The target is an XRE family transcriptional regulator from Actinomycetes.

Target sequence: MTDRSTPDAPGDDAPGDDADALADVALGARIREYRMMRRLSLRALGEAAQASPGFLSQLERGQANASIGMLRRIGAALGVTVADLFDQNGTPGPRVVRRADRPMLHTEPGSRKFLISQRPLGHLEVYAGEFEPGASTGDDAYTHGDSQEILLVLSGIMRVELAGRAHVLETGDSIEYRSSTPHRVVNDHHAPAEVLWIISPPTPD

Starting minibinder sequence: HRRRRVSSKDLIAYLKRLLRKAEKHKGGPLTSEVRMLLRLVKQNNDDDDEDNEELLEIVANFERRLRRYIRRRRRR

The two are predicted to dock like this:
Amino acid sequence: MTDRSTPDAPGDDAPGDDADALADVALGARIREYRMMRRLSLRALGEAAQASPGFLSQLERGQANASIGMLRRIGAALGVTVADLFDQNGTPGPRVVRRADRPMLHTEPGSRKFLISQRPLGHLEVYAGEFEPGASTGDDAYTHGDSQEILLVLSGIMRVELAGRAHVLETGDSIEYRSSTPHRVVNDHHAPAEVLWIISPPTPD
Amino acid sequence: HRRRRVSSKDLIAYLKRLLRKAEKHKGGPLTSEVRMLLRLVKQNNDDDDEDNEELLEIVANFERRLRRYIRRRRRR
């Protein structure tokens, strides 16, 4: 007989401190959403994340706590980061994401990058970028996977460097390239600029 | 690289400041979230810089949302 079967009495699912449980429920719902999108059973996720299906079921309902290490294993099994699990804009179903609520990504000084598409990603990965004068995606051109990528200038003027060749885009202009082509984006003009990146399929990472 | 190391102690101090702000402005769901983040950082006893860097990204996004919430309340 194992002593692990009933740590608490029946009915310990009674409502407790609902305000303190809100974040746990949101995290659990996020994990469940990713699992369903990947078409994984609780058992399959448990095998990949070294966790029991029972624990995962409770975690998904906000009834259990996971360490950061457990969340990392779950994220790896789902193909997402721990940060993706905490993205509160990713609740299931259509919803408006307000401009000020966009998840922000770390990037170079003078630039900001925001996730527009909702995780878990389907066929599209969409980012908004804001560039102060002189700001860029970095000193060196970069690549990411091999996706179809479009950059659209929403406001201002941007220089797009593709395999070392410069293209100047004004407001409303767009350019399409493969994400495997070395690319760099810079605002070398005096006014702020905004851009949109549209990428399909999403970059594996 | 050895620079830009973020310790769990620093994250806890930062999160405690954010918790006080969330409580001051009665930010219910935001208060719940920062309490969860504090729990996660306190459970992370390793000095793994990669774990703390990932948590810092989450905390930075949380702070931005908290600042926006506070701004909206001041305009009311």

All structures and outcomes here are computed predictions, and none has been tested by experiment.

Q: Does the binder with the replacement R39K bind the target less well than the starting design?

A: Yes, it is predicted to bind far less well. R39, on the binder's second helix, forms a salt bridge with target D24 and a hydrogen bond to target N65. With lysine there, the binder cannot be placed reliably on the target. Lysine keeps the positive charge, so the site probably needs the reach and multiple hydrogen-bond donors of arginine. The starting sequence remains the working design.

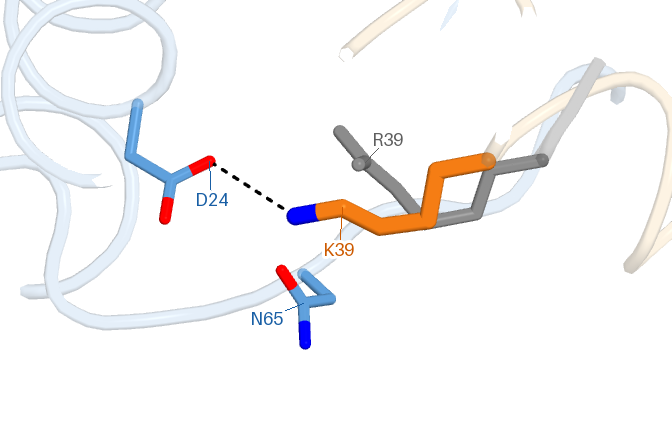
R39K beside target D24 and N65, with the old side chain in gray, the new one in orange and target residues in blue. The close-ups each come from a single predicted structure, whose polar contacts are dashed; some don't hold up in repeat predictions, and the text doesn't count them.

Q: With S32A, does the binder become less sticky toward the target?

A: Yes, less sticky in the prediction, so serine stays. On helix 2, binder S32 hydrogen-bonds to the backbone of target A19, D20 and A23. Alanine lacks the hydroxyl and only rests against A19. The binder shifts, and its P29 loses contact with target L22, suggesting that the hydroxyl anchors this end of the helix.

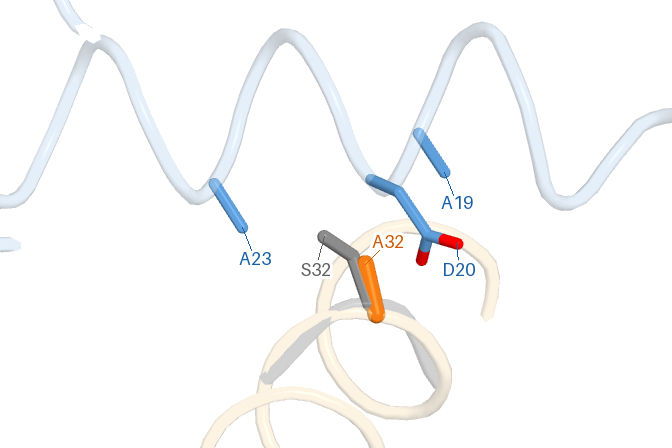
S32A with target A19, D20 and A23.

Q: How does M36L look for binding?

A: Promising: predicted binding improves, and M36L enters the working design. Both methionine and leucine at this helix 2 position sit against target A23 and F86, so the contacts alone do not explain the gain. Leucine is less flexible and may fill the same hydrophobic space while giving up less freedom of movement.

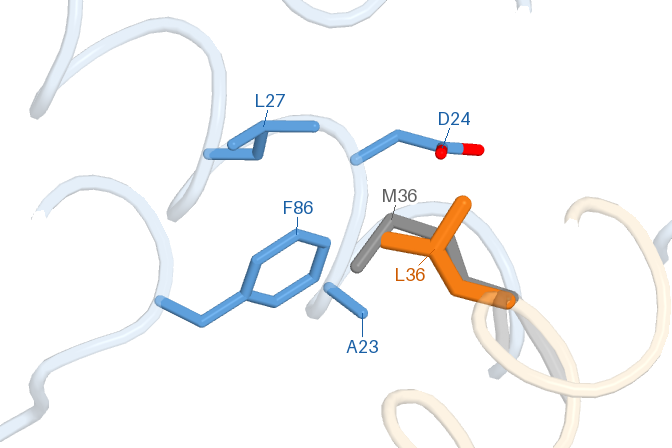
M36L among target A23, D24, L27 and F86.

Q: The S32G+R39A design and the working design bind the target about equally. True or false?

A: False; the new design is predicted to bind far worse and is dropped. Glycine removes the hydroxyl that bonds to the target backbone, while alanine removes the group that engages target D24 and N65. No dependable arrangement of the complex emerges. Both positions have already proved sensitive, and their shares in this loss cannot be separated.

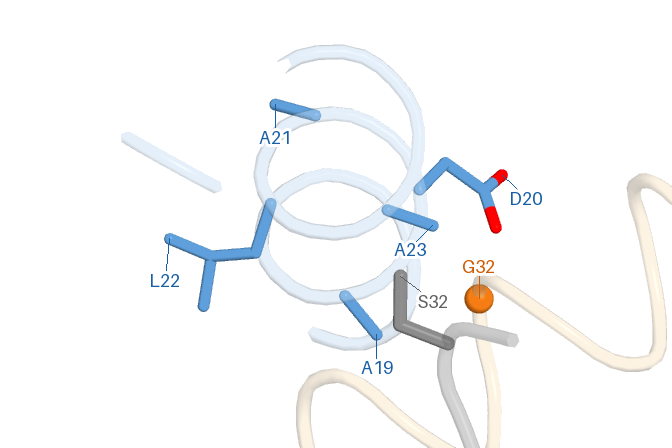
S32G beside the target stretch from A19 to A23.

Q: Compared with the working design, does R39H+E57L have improved binding?

A: No, modelled binding declines sharply, and neither replacement is kept. Binder E57, on helix 3, only grazes target A83, whereas R39 holds target D24 and N65. How the new design would dock is uncertain. Histidine is shorter than arginine and mostly uncharged, so a lost salt bridge is a plausible cause, although E57L may contribute.

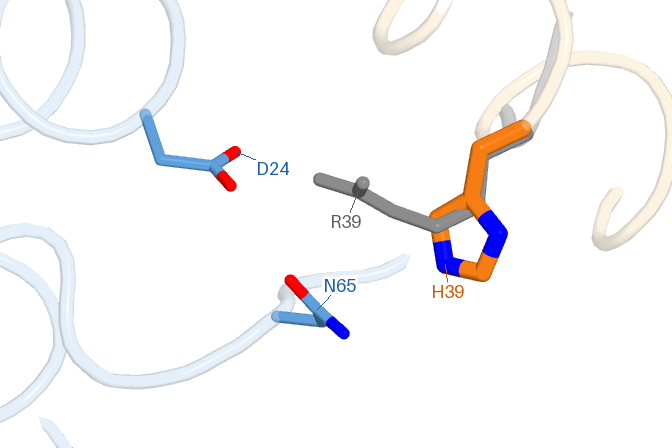
R39H with target D24 and N65.

Q: If L36R+L40D were adopted, would it be worth keeping for binding?

A: No, predicted binding falls steeply with it. Binder L36 lies against target A23 and F86, and L40, a helical turn away, meets target S67, L71 and F86. With both charged, the binder finds no convincing position. Burying charges on this largely hydrophobic patch probably costs too much, though neither replacement is tested alone.

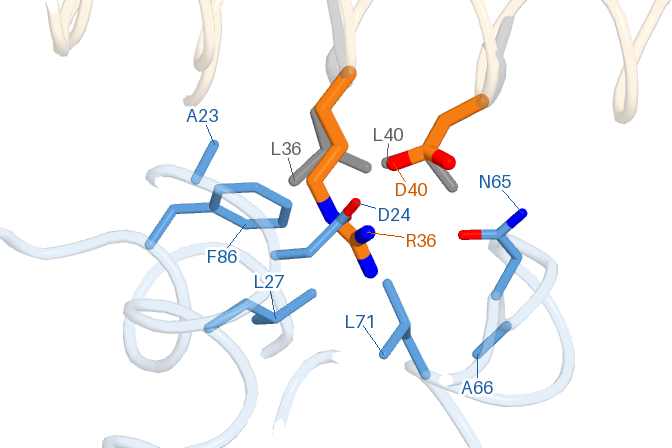
L36R+L40D amid target residues including A23, L27, L71 and F86.

Q: Does the L40I+K42Q design bind less well than the working design?

A: Yes, it is expected to bind less well and is set aside. Binder I40 retains target L71 and F86 but trades S67 for I68. The binder moves, gaining some contacts, including one between its L36 and target L27, while its S32 loses the hydrogen bond to the backbone of target A23. Position 42, also on helix 2, has no lasting target contact before or after, which makes L40I the likelier cause.

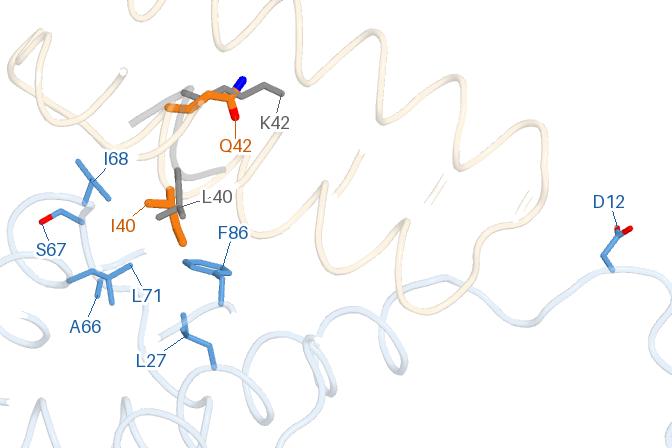
L40I+K42Q with target residues including S67, I68, L71 and F86.

Q: With R35H+E50M, does the binder lose some of its stickiness toward the target?

A: Yes, a great deal by prediction, so the working design stands. Binder R35, on helix 2, forms a salt bridge with target D20, while histidine merely brushes A19 and D20. On helix 3, binder E50 has no consistent partner, and methionine hardly reaches target R72. The binder also shifts, and its S32 loses a bond to the D20 backbone. The missing salt bridge is a reasonable explanation, but the pair does not isolate it.

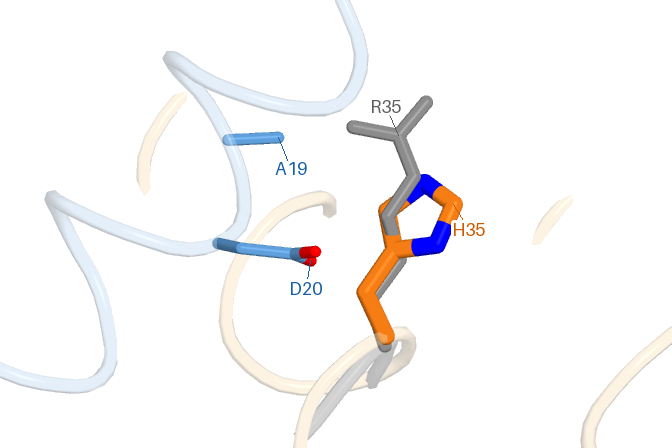
R35H next to target A19 and D20.

Q: How does D51E look for binding?

A: Unremarkable, with computed binding about unchanged, so aspartate stays. Binder D51, on helix 3, touches target I68 and forms a salt bridge with target R72. Glutamate keeps the I68 contact but loses the bridge, which binder E50 takes over. One acid standing in for its neighbor may explain the even result.

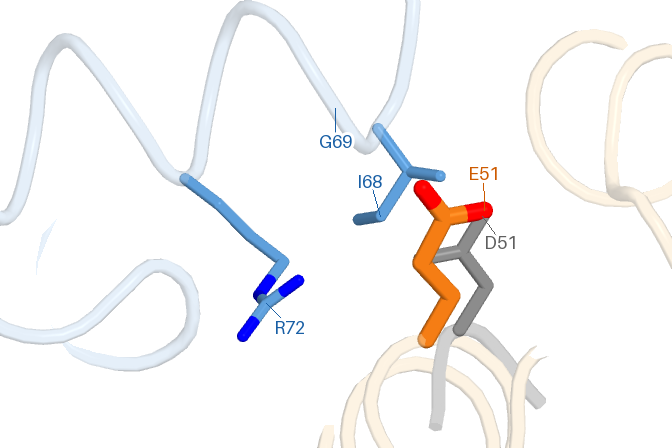
D51E near target I68, G69 and R72.

Q: The R76Q design binds about as well as the working design. True or false?

A: True, they are predicted to bind about equally, and the replacement is not adopted here. Position 76 is the binder's last residue, in a loop, and neither side chain holds a contact with the target. A contact gained between binder N44 and target I68 brings no evident benefit.

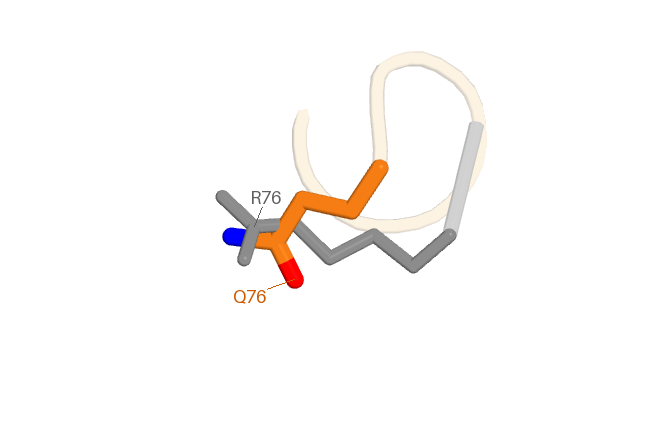
R76Q, with no target residue near enough to be drawn.

Q: Set against the working design, has binding improved with L40I+K42R?

A: No, predicted binding declines, and the pair is discarded. Binder I40 again exchanges target S67 for I68, the binder slides, and its S32 loses the bond to target A23. Position 42 still has no stable partner. Seeing this whether position 42 keeps its charge or not points to isoleucine, whose branch close to the backbone may fit less well than leucine's shape.

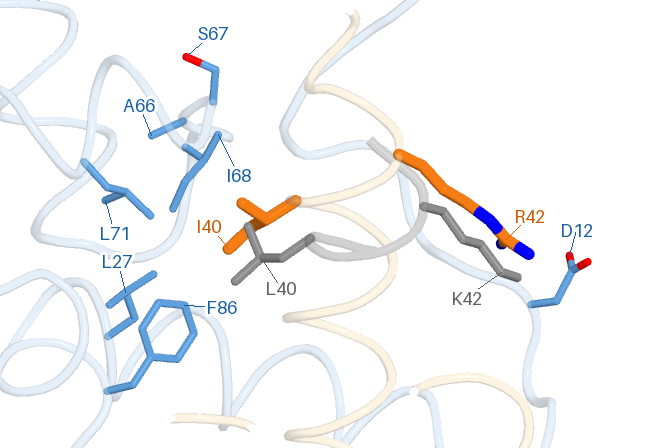
L40I+K42R with target residues including S67, I68, L71 and F86.

Q: Would L36F+E57V be worth keeping for binding purposes?

A: No, binding is modelled to be much weaker with it. Binder L36 fits against target A23 and F86, and E57 only skims target A83. After the replacements there is no trustworthy docked structure. Phenylalanine is hydrophobic but may be too bulky for a space that accepts methionine and leucine. Valine, which favors helices less than glutamate does, could also play a part.

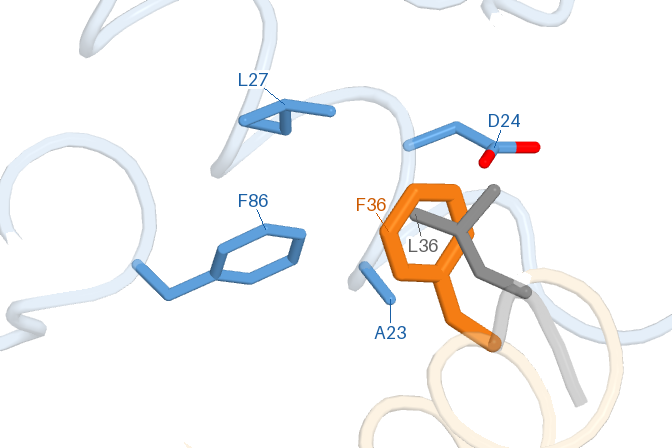
L36F among target A23, D24, L27 and F86.

Q: Does the P29K design bind the target less well than the working design?

A: No, just about as well in the prediction, and the working design is unchanged. Near the start of helix 2, proline and lysine each make only glancing contact with target L22. This peripheral location probably explains why such different side chains are tolerated.

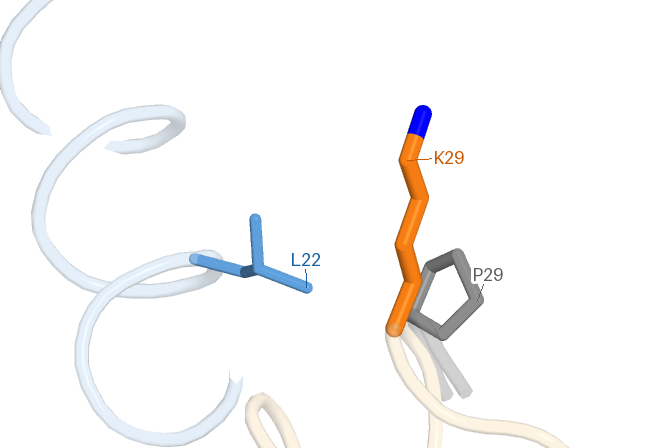
P29K beside target L22.

Q: Does Q43L make the binder less sticky toward the target?

A: Yes, it is predicted to be less sticky, so glutamine stays. Binder Q43, at the end of helix 2, lightly touches target A66 and S67, while leucine makes no persistent contact. Elsewhere, binder L40 loses target S67 and binder S32 loses its bond to the backbone of target D20. New contacts with target L27 and F86 apparently do not compensate. A polar side chain may be the better neighbor for this target loop.

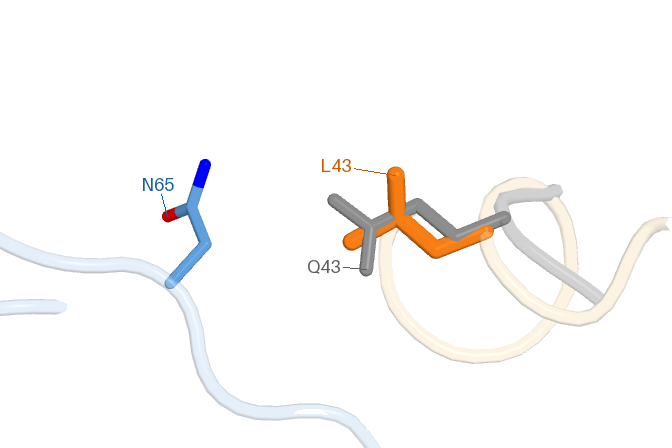
Q43L near target N65.

Q: How does G28R+R76Q look for binding?

A: Promising: computed binding improves, and both replacements join the working design. Binder G28, on helix 2, scarcely reaches target L22, whereas arginine lies against target A19. Position 76 remains out of contact. Since R76Q alone makes little difference on the same background, G28R probably supplies the gain, perhaps by extending the interface and bringing positive charge near an acidic stretch of the target.

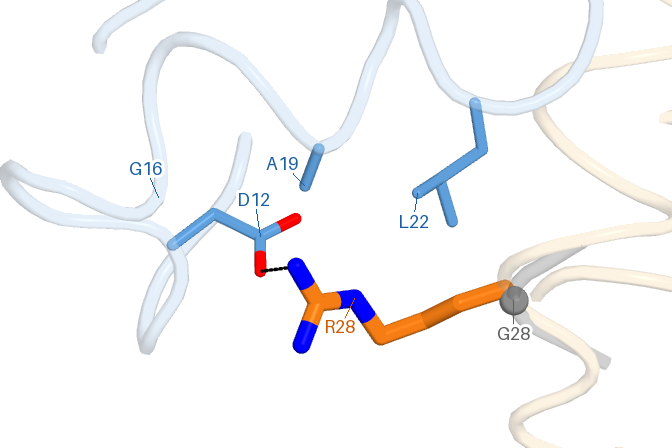
G28R with target D12, G16, A19 and L22.

Q: The P29K+I58V design and the working design bind about equally. True or false?

A: False; the new design is predicted to bind better, and both replacements are kept. Lysine loosens the contact that binder P29 makes with target L22. On helix 3, V58 meets the same target residues as isoleucine: V82, A83 and F86. Binder L40 gains target I68, and binder E57 settles against target A83, so the smaller valine may allow a closer fit. The earlier neutral result for P29K points toward I58V, but that comparison lacks R28, so the credit is uncertain.

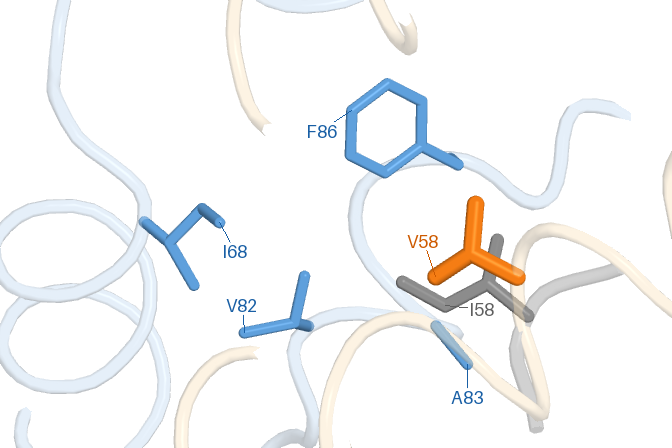
I58V with target I68, V82, A83 and F86.

The best design overall carries G28R+P29K+M36L+I58V+R76Q. It is predicted to bind far better than the starting design, and its interface is modelled with confidence.

Final sequence: HRRRRVSSKDLIAYLKRLLRKAEKHKGRKLTSEVRLLLRLVKQNNDDDDEDNEELLEVVANFERRLRRYIRRRRRQ

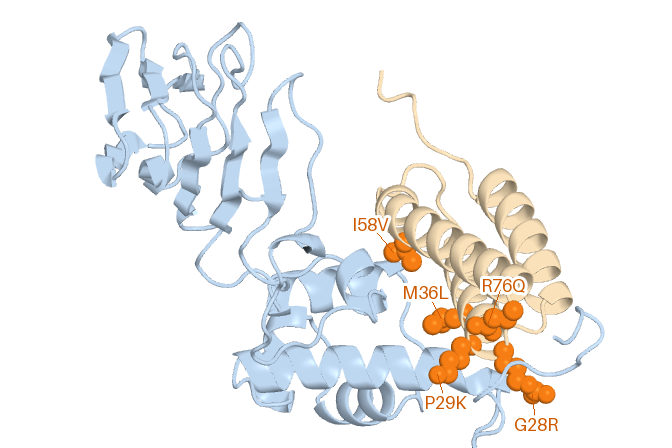
The final complex, with the target in pale blue, the binder in pale orange and side chains that differ from the start as orange spheres.

Q: What does this target want from a binder?

A: The predictions favor a closely fitted aliphatic core, with binder L36, L37, L40 and V58 gathered around target F86, and binder L40 and L55 against target I68. Beside it, they favor specific polar anchors on helix 2: serine at 32 for the target backbone, arginine at 35 for target D20, and arginine at 39 for target D24 and N65. An acid on helix 3 pairs with target R72, apparently from either position 50 or 51. At the binder's edges, arginine at 28 and glutamine at 43 appear helpful, while positions 29 and 76 tolerate the replacements tried.

The predictions disfavor designs that remove the anchors, put charges into the core, or carry phenylalanine at 36 or isoleucine at 40, although several of these are seen only in pairs. Chemical similarity is an unreliable guide here: M36L improves modelled binding, while R39K greatly weakens it.